The target was large ribosomal subunit protein bL17 from Candidatus Saccharibacteria: MHRHGYKGRKFGRERDQRRALMKGLATSLVEHGKIETTLPKAKELVRYIEKLITKAKKGDLHNRRLVISGLSTQAAAYKLVDEIAPQLGGRTSGHVRVTRTRLRVGDAAQMATIEFVDELKPAGKETK

The starting antibody Fv, numbered sequentially along each chain, was: VH: QITLKESGPTLVKPTQTLTLTCTVSGFSVSDFLIHWIRQPPGKALEWLGVILPTGNQRYNAAFMSRLTITKDNSKNQVVLTMNNMDPVDTATYYCARLDIIPYSADYWGQGTLVTVSS VL: DIQMTQSPSSLSASVGDRVTITCKASQDISRYLAWYQQKPGKAPKLLIYDALYRYTGVPDRFSGSGYGTDFTFTISSLQPEDIATYFCQQRNRGRTTFGQGTKLEIK

Here is the predicted structure of the unmutated complex.
Amino acid sequence: MHRHGYKGRKFGRERDQRRALMKGLATSLVEHGKIETTLPKAKELVRYIEKLITKAKKGDLHNRRLVISGLSTQAAAYKLVDEIAPQLGGRTSGHVRVTRTRLRVGDAAQMATIEFVDELKPAGKETK
Amino acid sequence: QITLKESGPTLVKPTQTLTLTCTVSGFSVSDFLIHWIRQPPGKALEWLGVILPTGNQRYNAAFMSRLTITKDNSKNQVVLTMNNMDPVDTATYYCARLDIIPYSADYWGQGTLVTVSS
Amino acid sequence: DIQMTQSPSSLSASVGDRVTITCKASQDISRYLAWYQQKPGKAPKLLIYDALYRYTGVPDRFSGSGYGTDFTFTISSLQPEDIATYFCQQRNRGRTTFGQGTKLEIK
Repeated sequence: MHRHGYKGRKFGRERDQRRALMKGLATSLVEHGKIETTLPKAKELVRYIEKLITKAKKGDLHNRRLVISGLSTQAAAYKLVDEIAPQLGGRTSGHVRVTRTRLRVGDAAQMATIEFVDELKPAGKETK
Repeated sequence: QITLKESGPTLVKPTQTLTLTCTVSGFSVSDFLIHWIRQPPGKALEWLGVILPTGNQRYNAAFMSRLTITKDNSKNQVVLTMNNMDPVDTATYYCARLDIIPYSADYWGQGTLVTVSS
Repeated sequence: DIQMTQSPSSLSASVGDRVTITCKASQDISRYLAWYQQKPGKAPKLLIYDALYRYTGVPDRFSGSGYGTDFTFTISSLQPEDIATYFCQQRNRGRTTFGQGTKLEIK
């Protein structure tokens, strides 16, 4: 049987867990450029990452702090602000796309990829 | 306490390869950018390159053919290798940490003078 | 490559004077400019970041301003301990360049 009457704690915990999930997915997207997740999560991540991209493009101290707060690692925050956002300069929105892929075995959940629309130069091109 | 320290030879002959090690404490090289910067005596600072948290590098185009920057996360060290040294490469060599805030090099090593002469 | 042109290359001033140093970037660098102080035999010390914010522990007589290509660093009232060489630095996509420096001396 499920529990009744724990509205307040459940609500607060669910909000924290949802933010932590989006933060983790956004970090993975920034680090890898493309990730796979369920379609509902991918759609929510679009809204989340677009806000971070807008902040990264502004690039001032206030917005850099917000980007750091929205990602799990300093390395991902650096990558979004310094490497990714400058390559997205021609857009005001629509920086990522979601593509339906497969149905997950077991529960038939609709899976999707989310990725940056623009071709990003690989980080390692200047190595010798 | 955050520290960086450059170590390696102080005298190198022309054509030899310079290897300098930056040993850091108080943070992990896996989390921050580490820059290499040099300063010839009485002259301006020259940026050599950077190693990113991902392990990838950016190099100053003027030095790119002679430079390699690597890191060892387990030793918390960053290594600069510079081939084919020439007397004009005589300089004090620094490593410095950069973080997204202040978006500038806030911690520097003390520097090590490397002299290139016969 | 982004070039930073710093003016003047040297400057002589008296204790209590207002000192102004400028940097020009060869292209728009937004606010991504820092100012450093370097004393002889020492590593550079960060003073100002993002063109206008003082780093931790930096006295409030040091200030910066500018956006885009033209940047100014000011010491409002020169103190004896401010004798040093001052550098600007720009930062762009992991790459950086320094100005050639301004040597500040006491008259």

All structures and binding effects described here were predicted computationally, and none was measured.

The first candidate combined VH L52N+N56T+R58N with VL D50A. The original VH residues lay against the target's Glu83, Ala123, Gly124 and Glu126, while VL Asp50 formed a salt bridge with target Arg64. Predicted binding was far weaker, and the starting Fv remained the working design. No reliable complex emerged, so the broken salt bridge was only one possible cause.

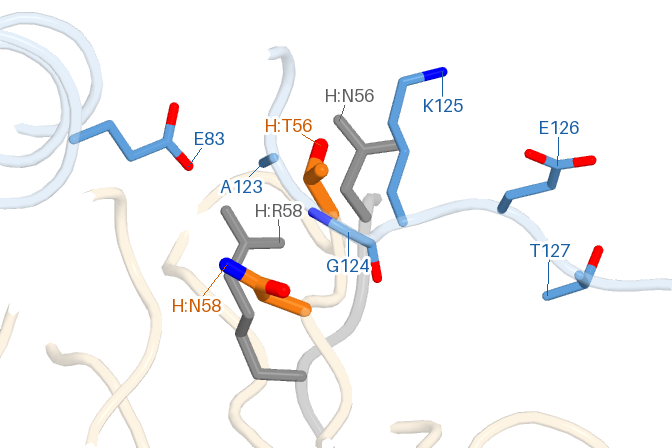
VH R58N and N56T near target Glu83 and Ala123 to Thr127, with old side chains gray, new ones orange and target residues blue. Dashes in these pictures mark polar contacts in a single prediction; only those that persist from model to model count as bonds in the text.

VH L33S+Y103R with VL L52S+R95T altered contacts from VH Leu33 to target Tyr78, VH Tyr103 to target Arg64, Val81 and Asp82, and VL Arg95 to target Glu126. This candidate was inferior by the score. VH Arg103 paired with target Asp82 but sat near target Arg64, suggesting charge repulsion, and the salt bridge to target Glu126 disappeared.

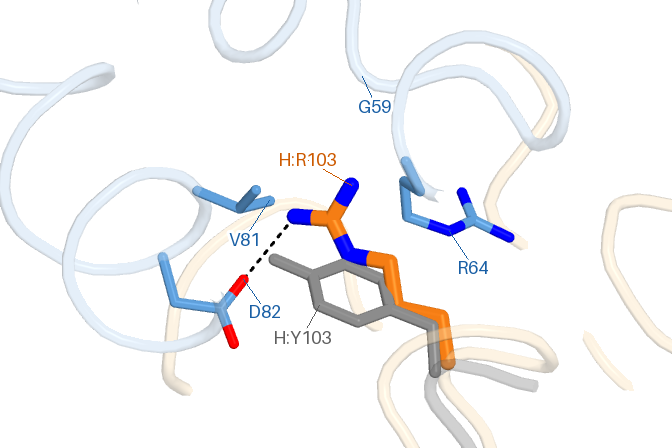
VH Y103R beside target Arg64, Val81 and Asp82.

VL S30R+R31Q replaced a serine without steady contacts and an arginine that touched target Lys58 and Asp60. A predicted gain made this the working design. VL Arg30 hydrogen-bonded to the backbone of target Lys57 and Lys58, and VL Gln31 to that of target Gly59. The relocated arginine probably suited the carbonyls exposed at this helix end.

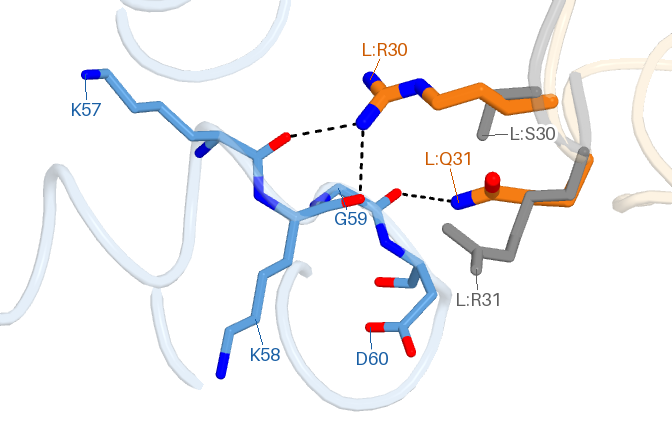
VL S30R and R31Q beside target Lys57 to Asp60.

In VH L33S+I100L, the old leucine rested on target Tyr78, and the isoleucine filled a patch formed by target Arg64, Ile68, Ala77, Tyr78 and Val81. Predicted binding was essentially unchanged, and the pair was set aside. VH Leu100 preserved most of the contacts, as expected of an isomer, while VH Ser33 only grazed target Tyr78.

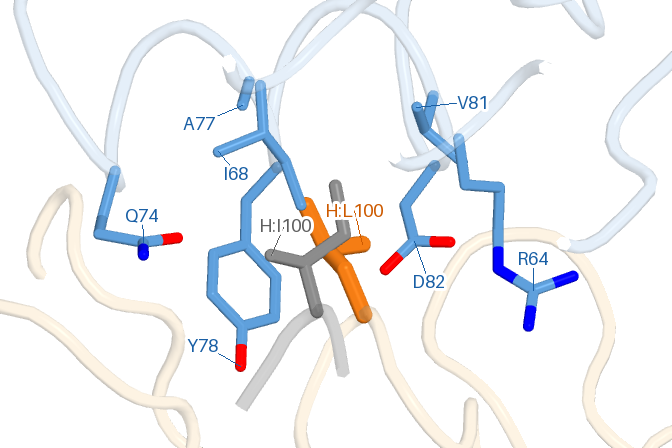
VH I100L among target Ile68, Ala77, Tyr78 and Val81.

The pair reappeared in VH L33S+T54S+I100L with VL Y32H. VH Thr54 had no stable partner, and VL Tyr32 bonded to the backbone of target Gly59. Superior by the score, this became the working design. VL His32 kept that bond, VH Ser33 gained a backbone hydrogen bond to target Tyr78, and VH Ser54 and Asn56 both bonded to target Glu83. Comparison with the preceding candidate pointed to the two added mutations, perhaps through the glutamate contacts, without separating them.

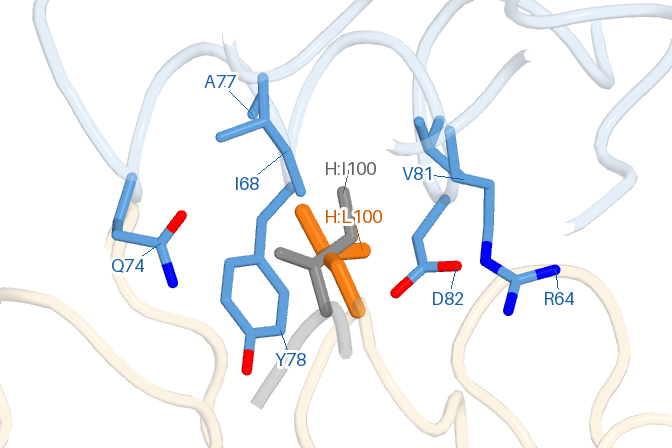
VH I100L with target Arg64, Ile68, Tyr78 and Val81.

VH Y59A with VL Y49M+G94N+R95K removed tyrosines that lay against target Lys125 and Leu61, respectively. The result was a predicted loss. VL Met49 still met target Leu61 and VL Asn94 bonded to the backbone of target Asp82, but VH Ala59 had no lasting contact. Lost aromatic packing may have outweighed the new polar interactions.

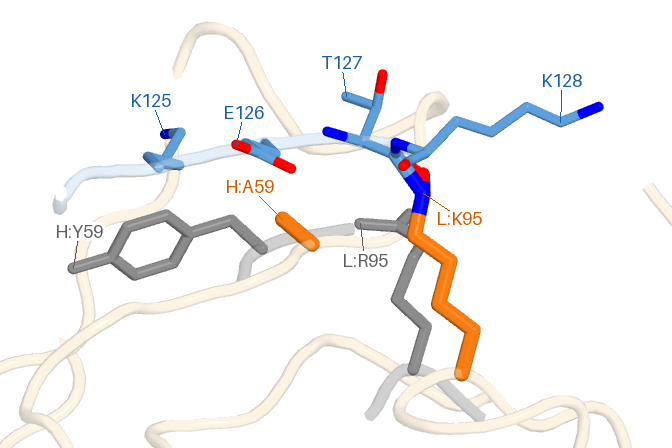
VH Y59A and VL R95K near target Lys125 to Lys128.

VH F32Q+Q57L+L100K with VL R93Y changed two lightly engaged VH residues, the leucine in the hydrophobic patch, and an arginine resting on target Pro86. This candidate was expected to be a much weaker binder. Its placement was too uncertain to assign contacts, although burying a charged lysine in that patch would plausibly be costly.

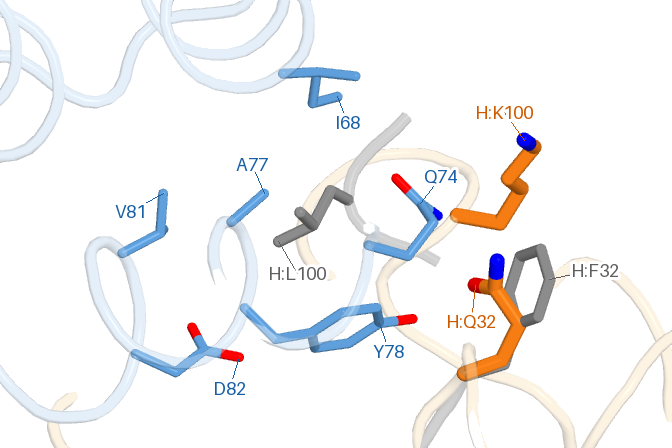
VH L100K and F32Q, overlaid on the earlier design's pose, near target Ile68, Gln74, Tyr78 and Val81.

VH F32Y+I34V involved a phenylalanine that brushed target Gln74 and Tyr78 and an isoleucine with no regular contact. The prediction hardly moved, and the working design stood. VH Tyr32 settled against target Gln74, apparently too peripheral a contact to matter.

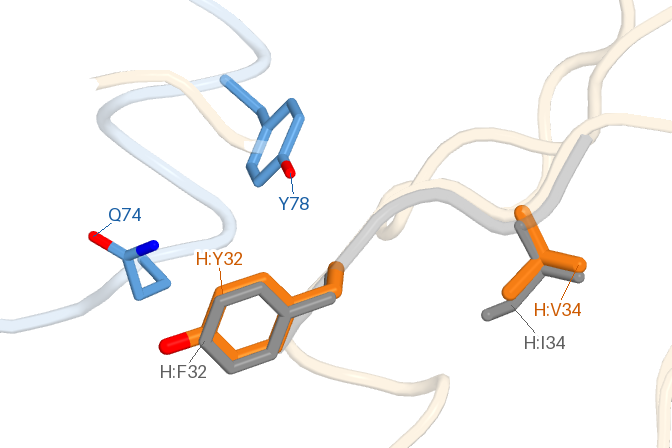
VH F32Y and I34V with target Gln74 and Tyr78.

Next came VH I101V with VL D50Y. The isoleucine touched target Leu61, Arg64, Arg65 and Ile68, and the aspartate paired with target Arg64. The candidate was about level by the score and was not retained. VH Val101 kept only target Leu61, while VL Tyr50 hydrogen-bonded to target Arg64 and covered target Asp60 and Leu61, possibly compensating.

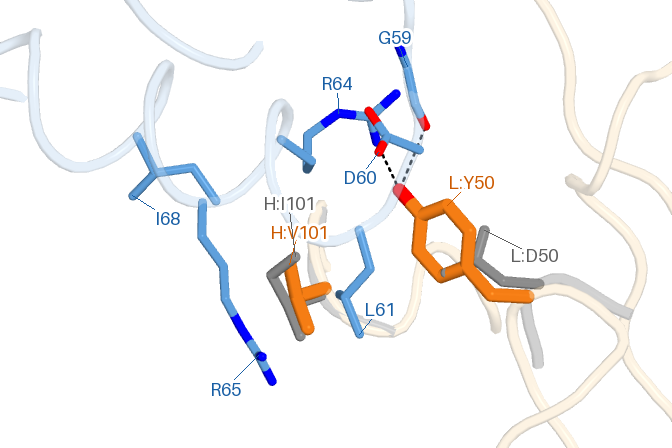
VH I101V and VL D50Y around target Asp60, Leu61 and Arg64.

VH L100V with VL H32T+R93F+R95H affected contacts with the hydrophobic patch and with target Gly59 and Pro86. A large predicted loss followed. VH Val100 no longer reached target Val81 and VL Thr32 lost target Gly59, whereas VL Phe93 still met target Pro86. The two shortened side chains were likely contributors, though neither was tested alone.

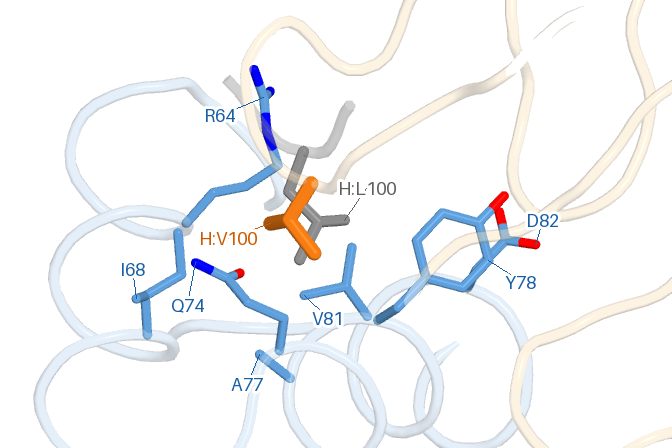
VH L100V facing target Ile68, Ala77, Tyr78 and Val81.

In VH F32I+N56S+Q57R with VL R91K, the main contacts involved were a hydrogen bond from VH Asn56 to target Glu83 and a salt bridge from VL Arg91 to target Asp82. Predicted binding stayed similar, and nothing was carried forward. VH Ser56 and VL Lys91 reproduced both interactions, suggesting that their chemistry mattered more than their exact shape.

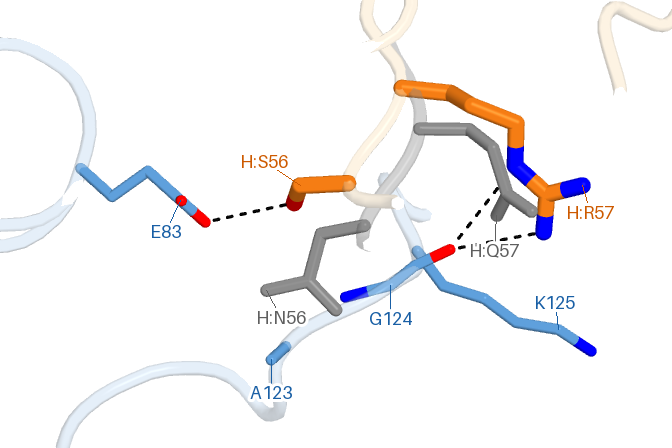
VH N56S and Q57R near target Glu83 and Gly124.

VH Q57H with VL Q31Y replaced glutamines that respectively skimmed target Gly124 and leaned on target Asp60. Predicted binding was weaker. VH His57 gained a backbone hydrogen bond with target Gly124, but VL Tyr31 disengaged and VH Tyr59 lost target Lys125, apparently an unfavorable exchange.

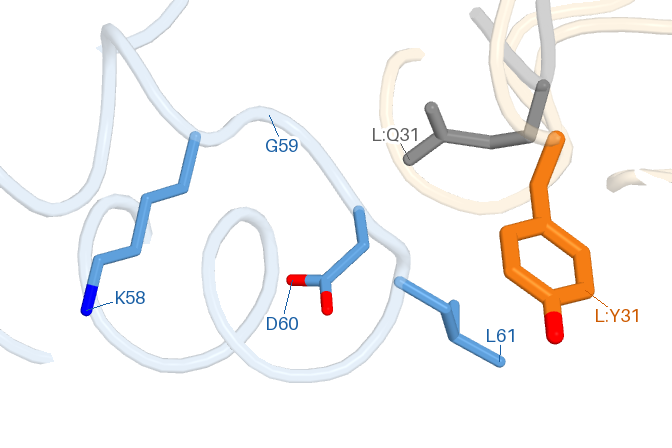
VL Q31Y near target Lys58 to Leu61.

VH F32Y+Y103F added a hydroxyl near target Gln74 and removed the one bonded to target Asp82. Neither gain nor loss was predicted, so the working design remained. VH Phe103 lay against target Arg64, Tyr78 and Val81, implying that the ring could suffice without its hydrogen bond.

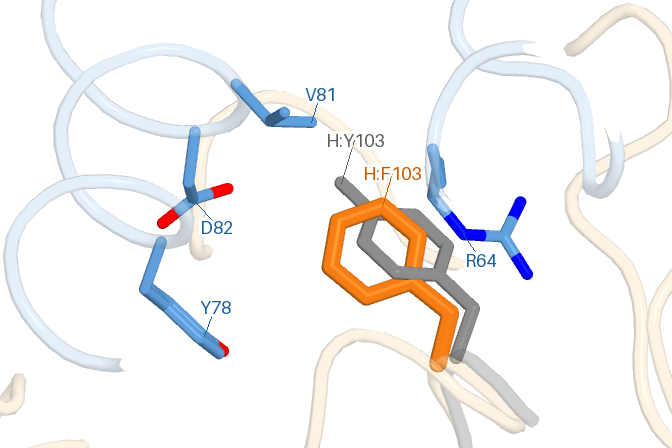
VH Y103F among target Arg64, Tyr78, Val81 and Asp82.

VH S30R+D31I+F32M with VL R93K changed a VH stretch bordering target Gln74, Ala75 and Tyr78, along with the VL contact to target Pro86. The candidate was expected to be a weaker binder. VL Lys93 preserved its contact, but VH Ile31 scarcely reached target Gln74 and VH Ser33 lost its bond to target Tyr78, perhaps because the loop shifted.

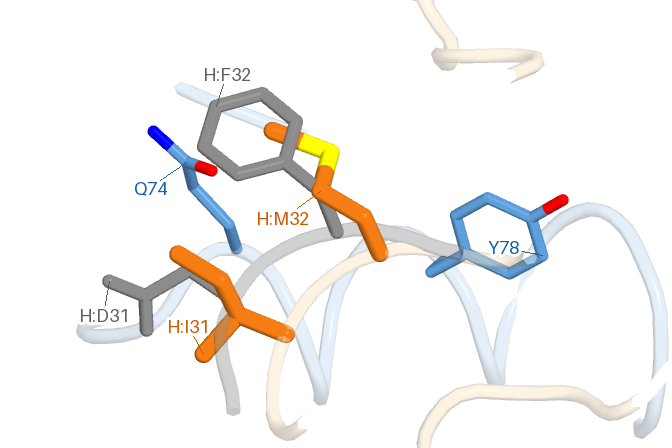
VH D31I and F32M beside target Gln74 and Tyr78.

VH S33M+R58F replaced the serine bonded to target Tyr78 and an arginine loosely adjoining target Glu83 and Gly124. By the score, it was inferior. VH Met33 touched target Tyr78 and Asp82 without the hydrogen bond, and VH Phe58 met target Glu83 and Ala123. Covering carboxylates without offering polar partners may have carried a desolvation cost.

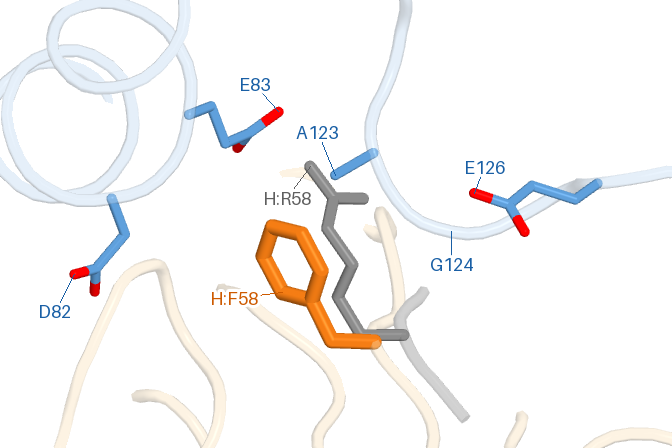
VH R58F near target Glu83 and Ala123.

In VH F32Y+L52W, the phenylalanine had lightly touched target Gln74 and Tyr78, and the leucine had rested against target Glu83. Predicted binding was stronger, and both mutations entered the working design. VH Trp52 spanned target Tyr78, Asp82, Glu83 and Ala123 and hydrogen-bonded to the aspartate. Since VH F32Y had appeared in two neutral candidates, the broad indole with its polar NH was the likelier cause.

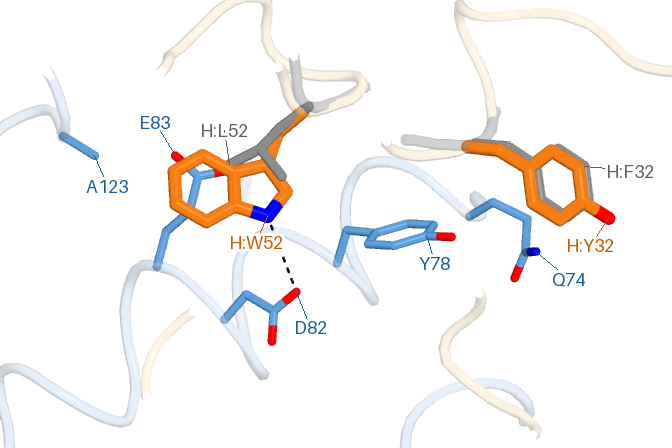
VH L52W and F32Y with target Gln74, Tyr78, Asp82, Glu83 and Ala123.

VH S54G+D99T+Y103P with VL G94F altered two marginal contacts and the hydrogen bonds from VH Ser54 and Tyr103 to target Glu83 and Asp82. The predicted loss was large. Both bonds vanished, as did contacts with target Lys125. Because removing the tyrosine's hydroxyl had been tolerated, losing its ring or constraining the loop with proline may have contributed.

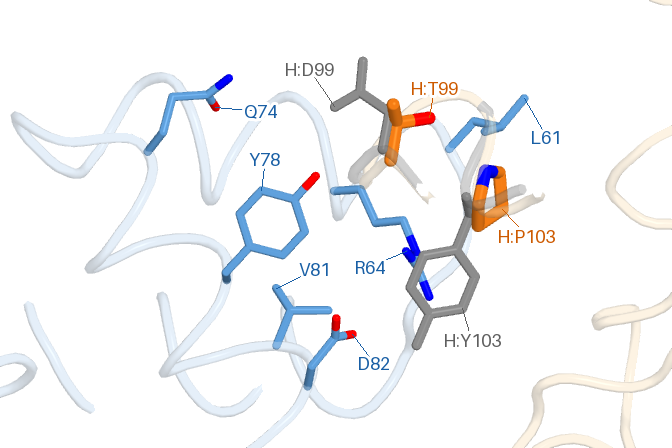
VH Y103P and D99T near target Arg64, Tyr78 and Asp82.

The best design overall, far superior to the start by the score, carried VH F32Y+L33S+L52W+T54S+I100L and VL S30R+R31Q+Y32H: VH: QITLKESGPTLVKPTQTLTLTCTVSGFSVSDYSIHWIRQPPGKALEWLGVIWPSGNQRYNAAFMSRLTITKDNSKNQVVLTMNNMDPVDTATYYCARLDLIPYSADYWGQGTLVTVSS VL: DIQMTQSPSSLSASVGDRVTITCKASQDIRQHLAWYQQKPGKAPKLLIYDALYRYTGVPDRFSGSGYGTDFTFTISSLQPEDIATYFCQQRNRGRTTFGQGTKLEIK

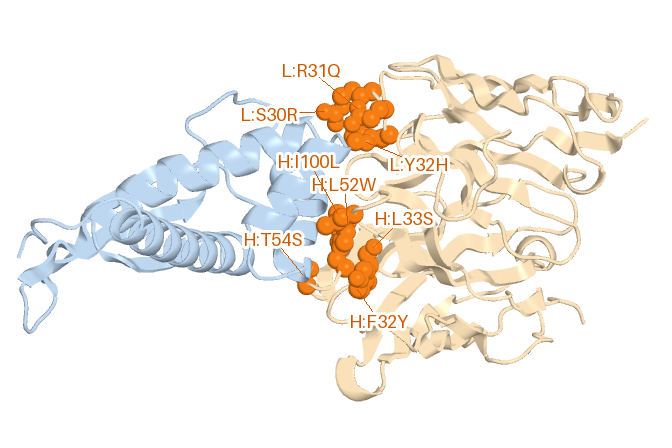
The final complex, with the target pale blue, the binder pale orange and mutated side chains as orange spheres.

In this confidently modelled interface, the predictions favored a hydrophobic center surrounded by polar partners. The center called for leucine or isoleucine at VH 100 against target Ile68, Ala77, Tyr78 and Val81, an aliphatic residue at VH 101 against target Leu61, and an aromatic ring at VH 103 beside target Arg64, which accepted aspartate or tyrosine at VL 50. Target Asp82 and Glu83 suited VH Trp52, a cation at VL 91 and small hydrogen-bond donors at VH 54 and 56. VL Arg30 and His32 engaged target Lys57 to Gly59, while VH Ser33 and Tyr59 met target Tyr78 and Lys125. Although drawn from combined mutations, the predictions argued against charge or a shorter side chain at VH 100, arginine or proline at VH 103, truncation of VH Tyr59, and added nonpolar bulk against the target's acidic pair.